# A nanobody against Bud emergence protein 1

A tryptophan, with its broad indole ring, marks the site this nanobody faces on Bud emergence protein 1 from Saccharomycetales. Two phenylalanines, a tyrosine and a loop rich in charged residues share the site. Every structure and effect on binding here is a computed estimate, not a measurement.

Target: GPLGSLYAIVLYDFKAEKADELTTYVGENLFICAHHNCEWFIAKPIGRLGGPGLVPVGFVSIIDIATGYATGNDVIEDIKSVNLPTVQEWKSNIARYKASNISLGSVE

Starting nanobody: EVQLVESGGGLVQAGGSLGLSCSASGLPNPPIRMGWYRQAPGKQREFVARIALDGSTEYADTVKGRFTISRDNAKNTVYLQMNSLKPEDTAVYYCSSLTLRDDEYWGQGTLVTVSS

This is the structural model for those sequences.
């Protein structure tokens, strides 16, 4: 089926410790593209350059676009609600897009 | 190097109060959980209290209503306010920290002695 995405706000500063991680700052808005074992999100900052990269799920709050407030759901519920892909599914879709003429940056 | 350093231990009369603190250094990100355990002479180490990054808390039944845990995320410091102390609270108190990568760190402990 079609692959979804989520929006999040950063709750705590996160300092990247590995090359595939994304440093984020409290109050930032993120576009969420994928998850790894419901423990990490692949995220891209909104309003600045950077990413995509990994951020811990516990450092962000998923935003319900319709209300503008935090969903308040368990992270698994939010992932299922939009069919958020796994990292592997997301990478597979990027490979197909690259083969068709689109590059998505450094996280592959 | 990650270091957890406890302070605030000492001798106190039964019914008294004592505050412990523990500072964590060498962590690039705040621990997802910090807590206190204690070990009395000749006994196994036991859970006392823990606090998550979001502020939620958990206490051992033996200390509920008497002890209060809190944390200062900016300082990576956890506190334990101990009120209505009993001789049974006499122990070495250890600070613990769990990182977002599931690494667990422990302090060297601070001694609390509650005399009758």
């Amino acid at each position: 089926g079609p692959l979804g995405s989520l929006y999040a706000i950063v709750l705590y500063d996160f300092k990247a410790e590995k090359a595939d991680e994304l440093t984020t700052y409290v109050g930032e808005n993120l576009f969420i593209c994928a998850h790894h074992n419901c423990e990490w999100f692949i995220a891209k900052p909104i309003g600045r350059l950077g990413g995509p990269g990994l951020v811990p799920v516990g450092f962000v709050s998923i935003i319900d676009i319709a209300t503008g407030y935090a969903t308040g759901n368990d992270v698994i519920e939010d992932i299922k609600s939009v069919n958020l892909p796994t990292v592997q599914e997301w990478k597979s879709n990027i490979a197909r897009y690259k083969a068709s003429n689109i590059s998505l940056g450094s996280v592959e | 190097e990650v270091q957890l350093v406890e302070s605030g231990g000492g001798l106190v009369q039964a019914g008294g109060s004592l505050g412990l603190s523990c500072s964590a250094s060498g962590l690039p990100n705040p621990p997802i959980r910090m807590g206190w355990y204690r070990q009395a002479p000749g006994k196994q180490r036991e859970f006392v209290a823990r606090i998550a990054l979001d502020g939620s808390t958990e206490y051992a039944d033996t200390v509920k209503g008497r002890f209060t845990i809190s944390r200062d995320n900016a300082k990576n410091t956890v506190y334990l306010q101990m009120n209505s102390l009993k001789p049974e609270d006499t122990a070495v108190y250890y600070c613990s920290s769990l990182t977002l990568r599931d690494d667990e760190y422990w302090g060297q402990g601070t001694l609390v002695t509650v005399s009758s």

Numbering runs sequentially along each chain, without an antibody scheme. All substitutions are in the binder. Each mutant is made from, and compared with, the reference: the best design so far.

## Contacts from CDR3 and CDR2

Should arginine 101 to alanine be a priority for testing? No, predicted binding falls sharply. In CDR3, Arg101 forms salt bridges with the target's Glu17 and Glu21 and rests against its Trp40, despite the like charge of nearby Lys18. The mutant has no reliable pose, probably because a methyl group offers neither reach nor polar contacts.

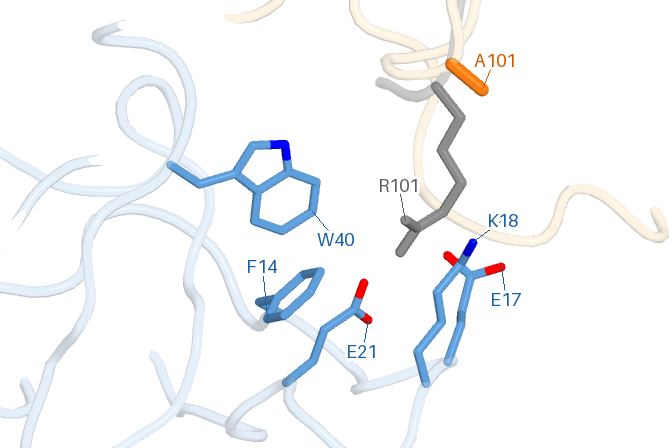
Arginine 101 to alanine near target Glu17, Glu21 and Trp40, with the old side chain gray, the new one orange and target residues blue. In every panel, a dashed line is a polar contact in that particular model; a bond that most other predictions lack is treated as absent in the text.

With leucine 53 to aspartate, would the binder hold on more firmly? No, far less firmly, by prediction. Leu53 in CDR2 lies against the target's Tyr12 and Phe59, and the mutant cannot be placed with confidence. A carboxylate likely sheds water here without finding a partner.

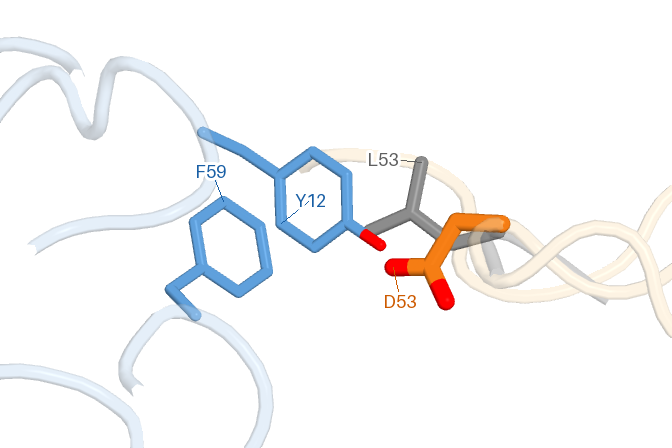
Leucine 53 to aspartate beside target Tyr12 and Phe59.

## CDR1 and the other loops

Would asparagine 29 to tyrosine, with leucine 53 to isoleucine, bind less well than the reference? Yes, it is expected to bind far less well. Asn29 in CDR1 touches the target's Phe14 and Phe59 and hydrogen-bonds to its Glu17 and Lys15 backbone. Both substitutions alter contact residues, and no dependable pose emerges, so this mutant cannot separate their effects.

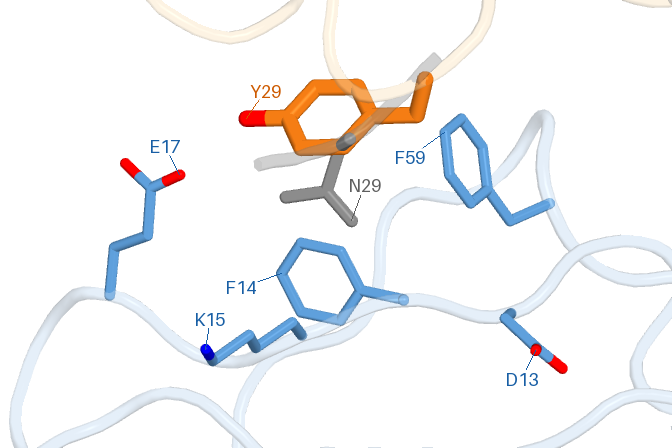
Asparagine 29 to tyrosine near target Phe14, Lys15, Glu17 and Phe59.

Is the binder improved by asparagine 29 to aspartate? It appears not; computed binding worsens greatly, and the pose becomes uncertain. Aspartate keeps the shape but lacks the amide's hydrogen-bond donor, and it would bring negative charge to the target's Glu17. Either could explain the loss.

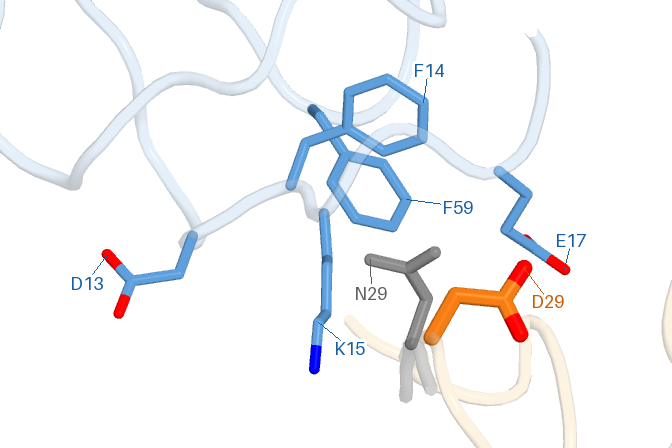
Asparagine 29 to aspartate near target Lys15 and Glu17.

If leucine 53 to arginine were the only difference, would binding stay the same? No, it is predicted to decrease, though less than with aspartate. Leucine's fit against the target's Tyr12 and Phe59 gives way to an uncertain pose. Arginine's long chain may suit aromatic rings somewhat better, but neither charge matches leucine.

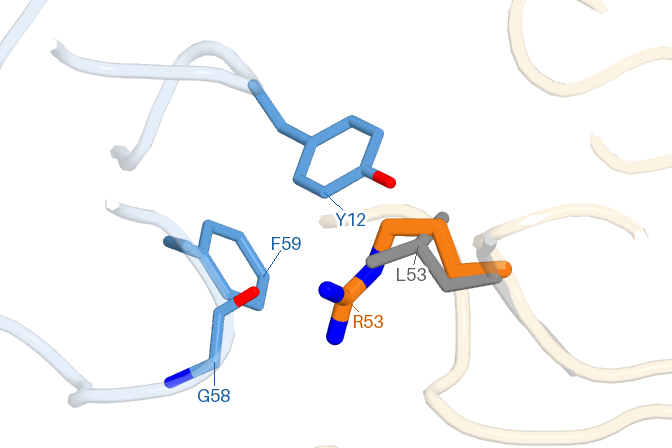
Leucine 53 to arginine beside target Tyr12, Gly58 and Phe59.

Would asparagine 29 to histidine, with arginine 101 to tyrosine, bind more weakly or more strongly? Much more weakly, the prediction suggests. Both original residues make polar contacts with the target's Glu17, and the mutant finds no convincing pose. Either new ring could be responsible.

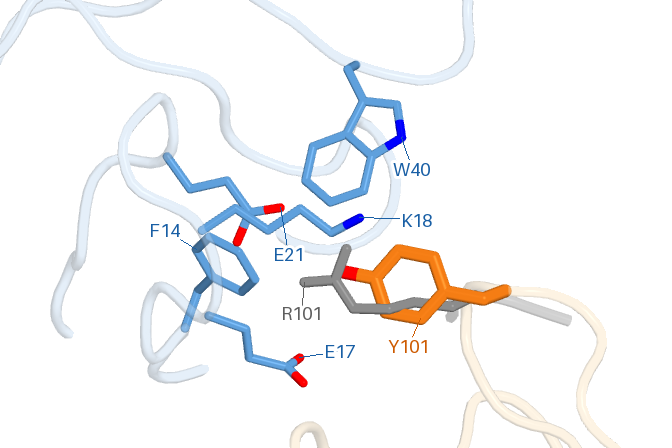
Arginine 101 to tyrosine near target Glu17, Lys18, Glu21 and Trp40.

Does asparagine 29 to tyrosine alone deserve priority? No, modelled binding drops steeply, with no trustworthy pose. The large ring probably cannot fit where the amide bonds to the target's Lys15 and Glu17. This substitution is enough to account for the earlier loss alongside isoleucine 53.

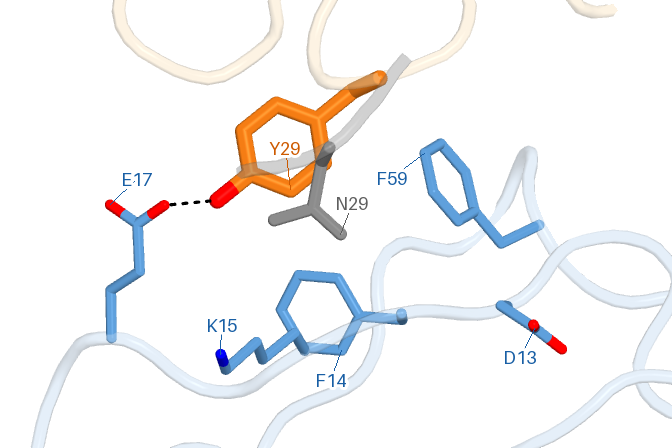
Asparagine 29 to tyrosine among target Phe14, Lys15, Glu17 and Phe59.

Would proline 28 to glycine, with asparagine 29 to aspartate, give a firmer hold? No, the expected hold is far weaker and the pose unresolved. Pro28 rests on the target's Glu17, and glycine might loosen the loop. Aspartate 29 is already very damaging alone, however, so glycine's share is unknown.

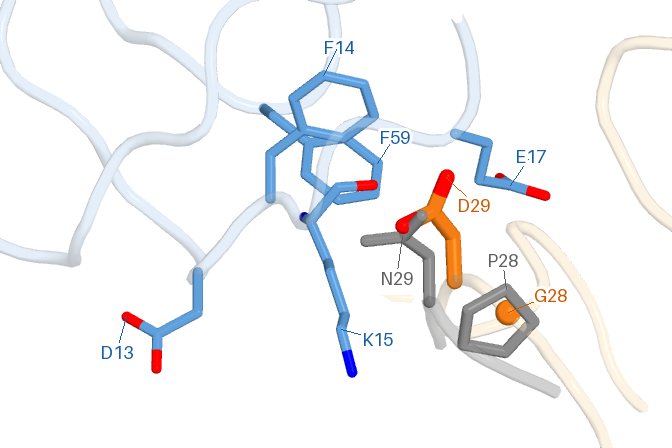
Proline 28 to glycine and asparagine 29 to aspartate near target Lys15 and Glu17.

Would isoleucine 32 to phenylalanine bind less well? Yes, far less well in the prediction. Ile32 makes no lasting contact with the target, yet the mutant lacks a reliable pose. The contacts do not explain this; extra bulk may distort CDR1.

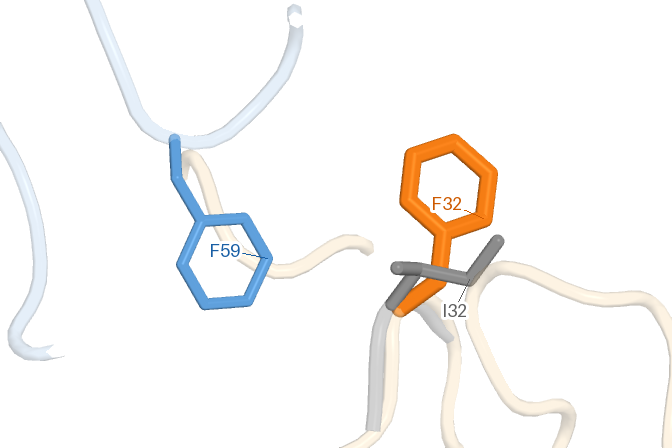
Isoleucine 32 to phenylalanine near target Phe59.

## CDR3 and its neighbors

Does leucine 98 to lysine improve the binder? It appears so: predicted binding rises, and this mutant becomes the reference. Neither side chain touches the target consistently, so direct contacts give no explanation. Lysine might favor a useful CDR3 shape or complement the site's acidic residues from a distance.

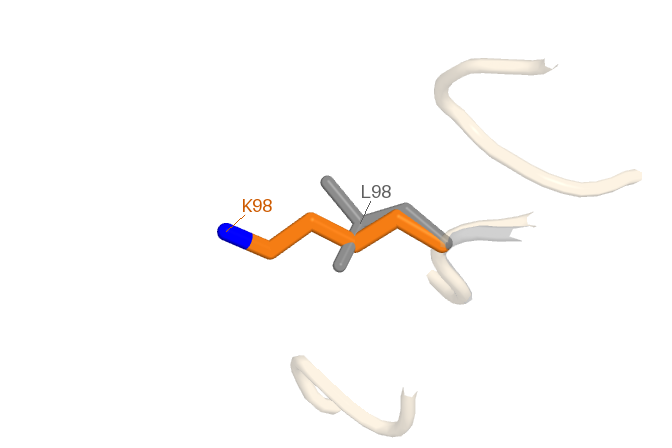
Leucine 98 to lysine, with no target residue close enough to be drawn.

If leucine 53 to lysine and leucine 100 to asparagine were the only differences, would binding be unchanged? No, a large decrease is predicted, with no settled pose. In the reference, Leu100 nestles against the target's Phe14, Trp40 and Phe59. Leu53 covers the target's Tyr12 and Phe59, and its backbone now hydrogen-bonds to Tyr12. Polar replacements probably suit these rings poorly, though their separate costs are unknown.

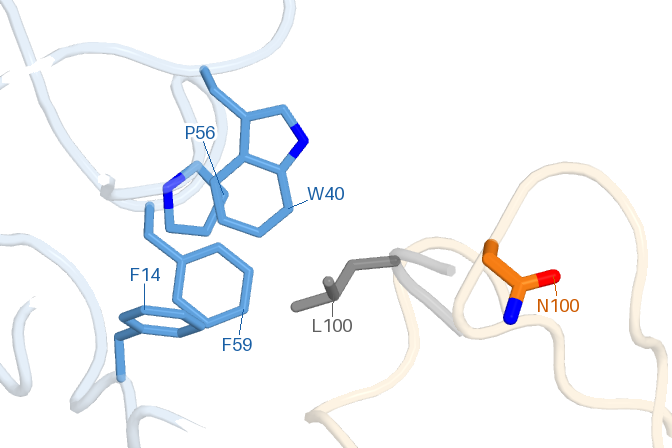
Leucine 100 to asparagine among target Phe14, Trp40, Pro56 and Phe59.

Is proline 28 to aspartate, with leucine 53 to arginine, weaker or stronger than the reference? Far weaker, by the computed estimate, and its pose is doubtful. Arginine 53 already fares poorly alone. Aspartate might add repulsion where proline meets the target's Glu17, but that effect is not isolated.

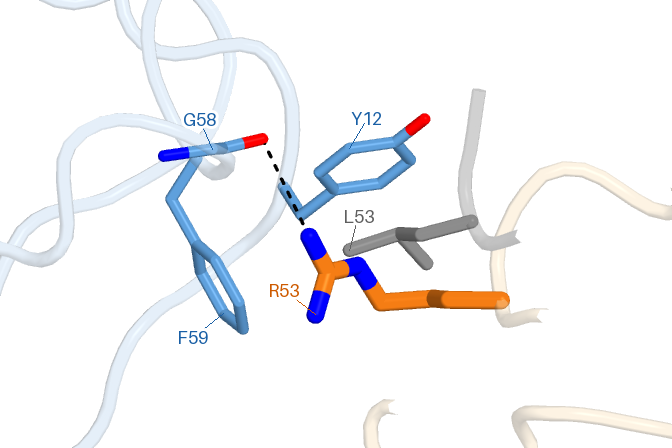
Leucine 53 to arginine near target Tyr12, Gly58 and Phe59.

Should asparagine 29 to histidine, with leucine 53 to isoleucine, be prioritized? No, expected binding falls a long way, and no clear pose remains. The reference's Asn29 packs against the target's Lys15 as well as Phe14 and Phe59, and keeps both hydrogen bonds. A ring may spoil that fit, although the change at 53 could also contribute.

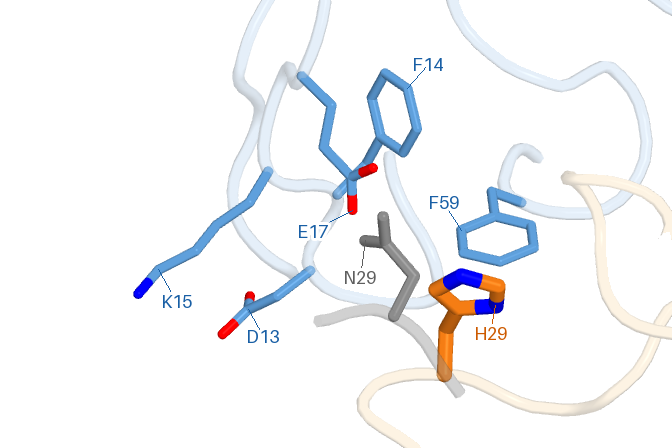
Asparagine 29 to histidine near target Phe14, Lys15, Glu17 and Phe59.

With arginine 101 to histidine and aspartate 103 to arginine, would the binder grip more firmly? Yes, it is predicted to, and both substitutions join lysine 98 in the new reference. His101 gives up arginine's salt bridges but hydrogen-bonds to the target's Glu21 and packs against its Glu17, Lys18 and Trp40. The binder's Leu100 also gains contact with the target's Pro56, while position 103 has no steady contact before or after.

A mostly neutral histidine may relieve repulsion from the target's Lys18, with Arg103 supplying positive charge farther away. Neither substitution can take the credit alone, but the salt bridges are evidently dispensable in this setting.

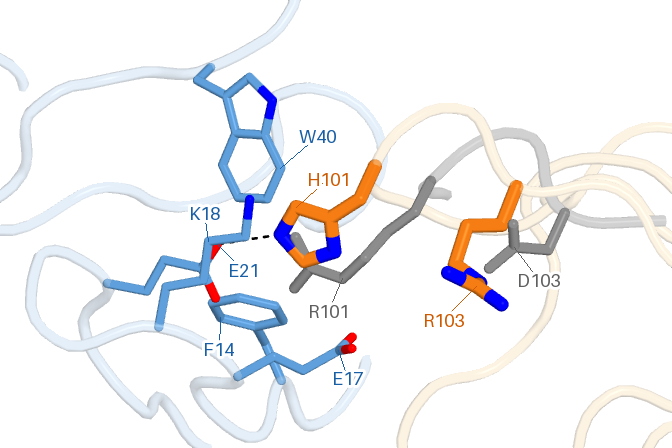
Arginine 101 to histidine and aspartate 103 to arginine, with target Glu17, Lys18, Glu21 and Trp40.

## Around the target's Phe59

Would asparagine 29 to leucine bind less well than the reference? Yes, modelled binding is far poorer, without a credible pose. Leucine is similar in size and might suit the target's phenylalanines, but its side chain cannot hydrogen-bond to Lys15 or Glu17. Nonpolar packing alone seems insufficient here.

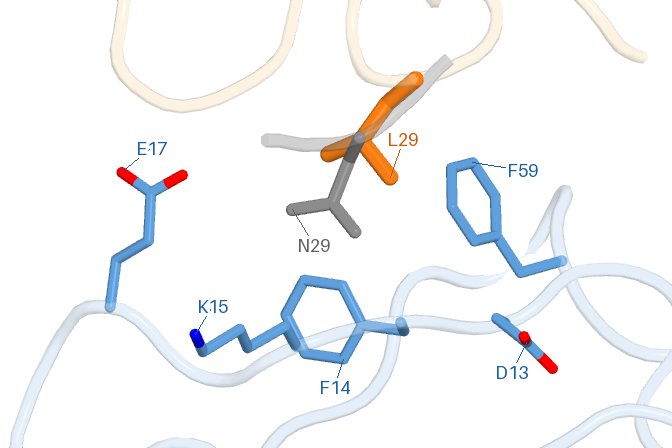
Asparagine 29 to leucine among target Phe14, Lys15, Glu17 and Phe59.

Is the binder improved by leucine 53 to phenylalanine with leucine 100 to glutamate? Apparently not; predicted binding worsens drastically and the pose is uncertain. Glutamate would put a charge where leucine meets the target's Phe14, Trp40, Pro56 and Phe59. That is a plausible cause, but phenylalanine might also crowd the target's Tyr12.

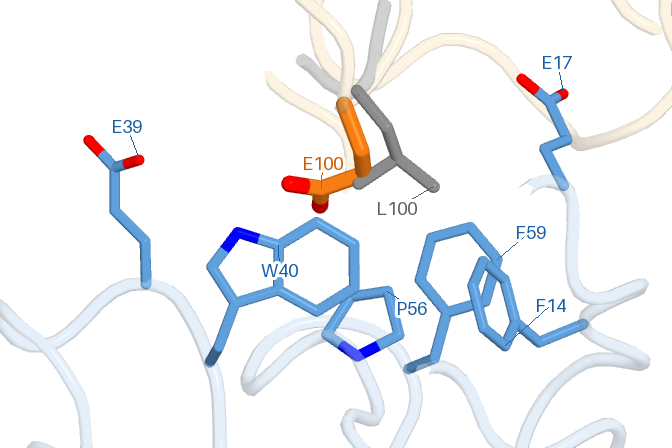
Leucine 100 to glutamate near target Phe14, Glu39, Trp40, Pro56 and Phe59.

If leucine 53 to isoleucine were the only difference, would binding remain the same? Yes, it is expected to stay about the same, and the reference keeps leucine. Isoleucine preserves the packing on the target's Tyr12 and Phe59 and the backbone hydrogen bond to Tyr12. This points to position 29 as the trouble in the earlier pairs containing isoleucine, although their backgrounds differ.

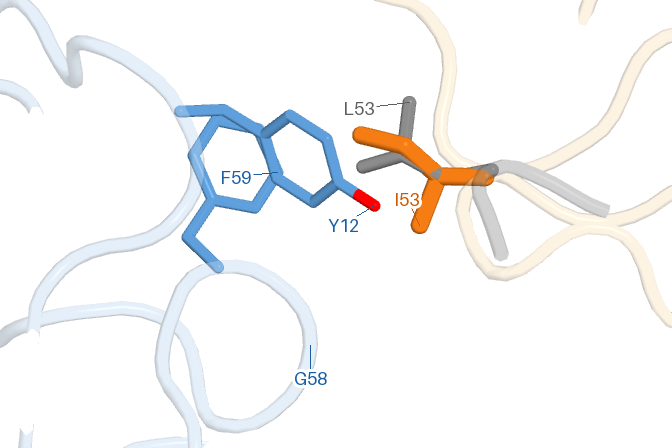
Leucine 53 to isoleucine beside target Tyr12, Gly58 and Phe59.

Would proline 30 to tryptophan, with leucine 53 to methionine, bind more weakly or more strongly? More weakly, according to the prediction. Trp30 keeps proline's contact with the target's Phe59 and adds Tyr12, while Met53 retains leucine's contacts. However, the binder's Asn29 no longer packs against the target's Lys15. CDR1 may have shifted, though either substitution could be the cause.

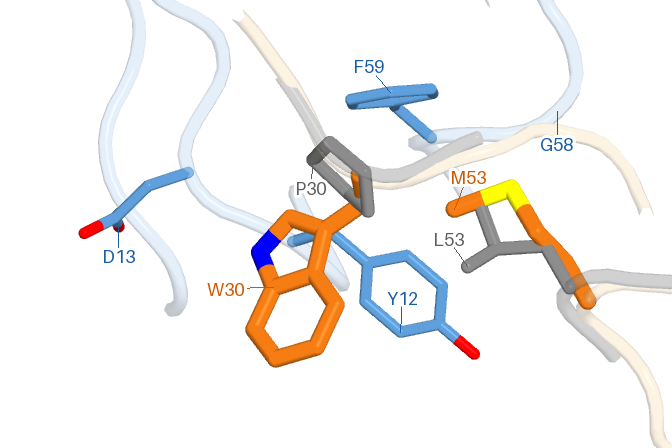
Proline 30 to tryptophan and leucine 53 to methionine near target Tyr12 and Phe59.

Is asparagine 29 to glycine, with isoleucine 32 to valine, worth prioritizing? No, computed binding falls heavily. Gly29 keeps none of asparagine's contacts, and Val32 loses isoleucine's faint brush with the target's Phe59. The binder's Pro30 gains contact with the target's Tyr12, but Pro28 leaves Glu17 and Leu53 loses its backbone hydrogen bond. Removing the amide probably unsettles the interface, though valine's part is untested.

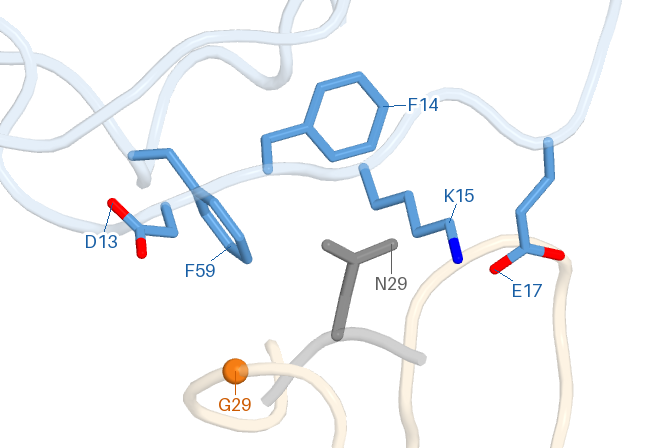
Asparagine 29 to glycine near target Phe14, Lys15, Glu17 and Phe59.

## What the target wants

The best design carries leucine 98 to lysine, arginine 101 to histidine and aspartate 103 to arginine, all in CDR3. It is predicted to bind far better than the starting nanobody, with moderate confidence in the modelled interface.

Final nanobody: EVQLVESGGGLVQAGGSLGLSCSASGLPNPPIRMGWYRQAPGKQREFVARIALDGSTEYADTVKGRFTISRDNAKNTVYLQMNSLKPEDTAVYYCSSKTLHDREYWGQGTLVTVSS

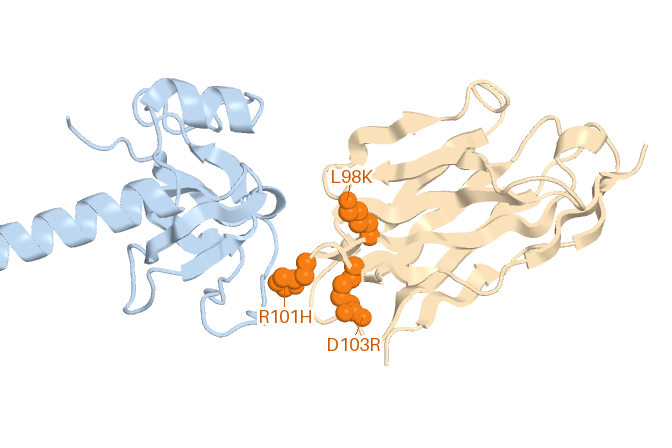
The final complex, with the target pale blue, the binder pale orange and the side chains that differ from the start as orange spheres.

The predictions favor asparagine at binder position 29, where a small amide hydrogen-bonds to the target's Glu17 and Lys15 backbone. Every mutant that replaces it fares far worse. Pro28 and Pro30 add packing on either side, though neither is changed alone.

The target's aromatic surface appears to want medium-sized nonpolar side chains: leucine or isoleucine at 53 against Tyr12 and Phe59, and leucine at 100 against Phe14, Trp40, Pro56 and Phe59. The evidence for 100 comes only from paired substitutions. Position 101 seems to need both packing and a polar contact with the target's Glu21, supplied by arginine or, in the best design, by histidine accompanied by Arg103. Lysine is favored at 98, outside the direct contacts.

The predictions argue against replacing Asn29, putting charge at 53, enlarging Ile32 to phenylalanine or trimming 101 to alanine, and more tentatively against polar or charged side chains at 100.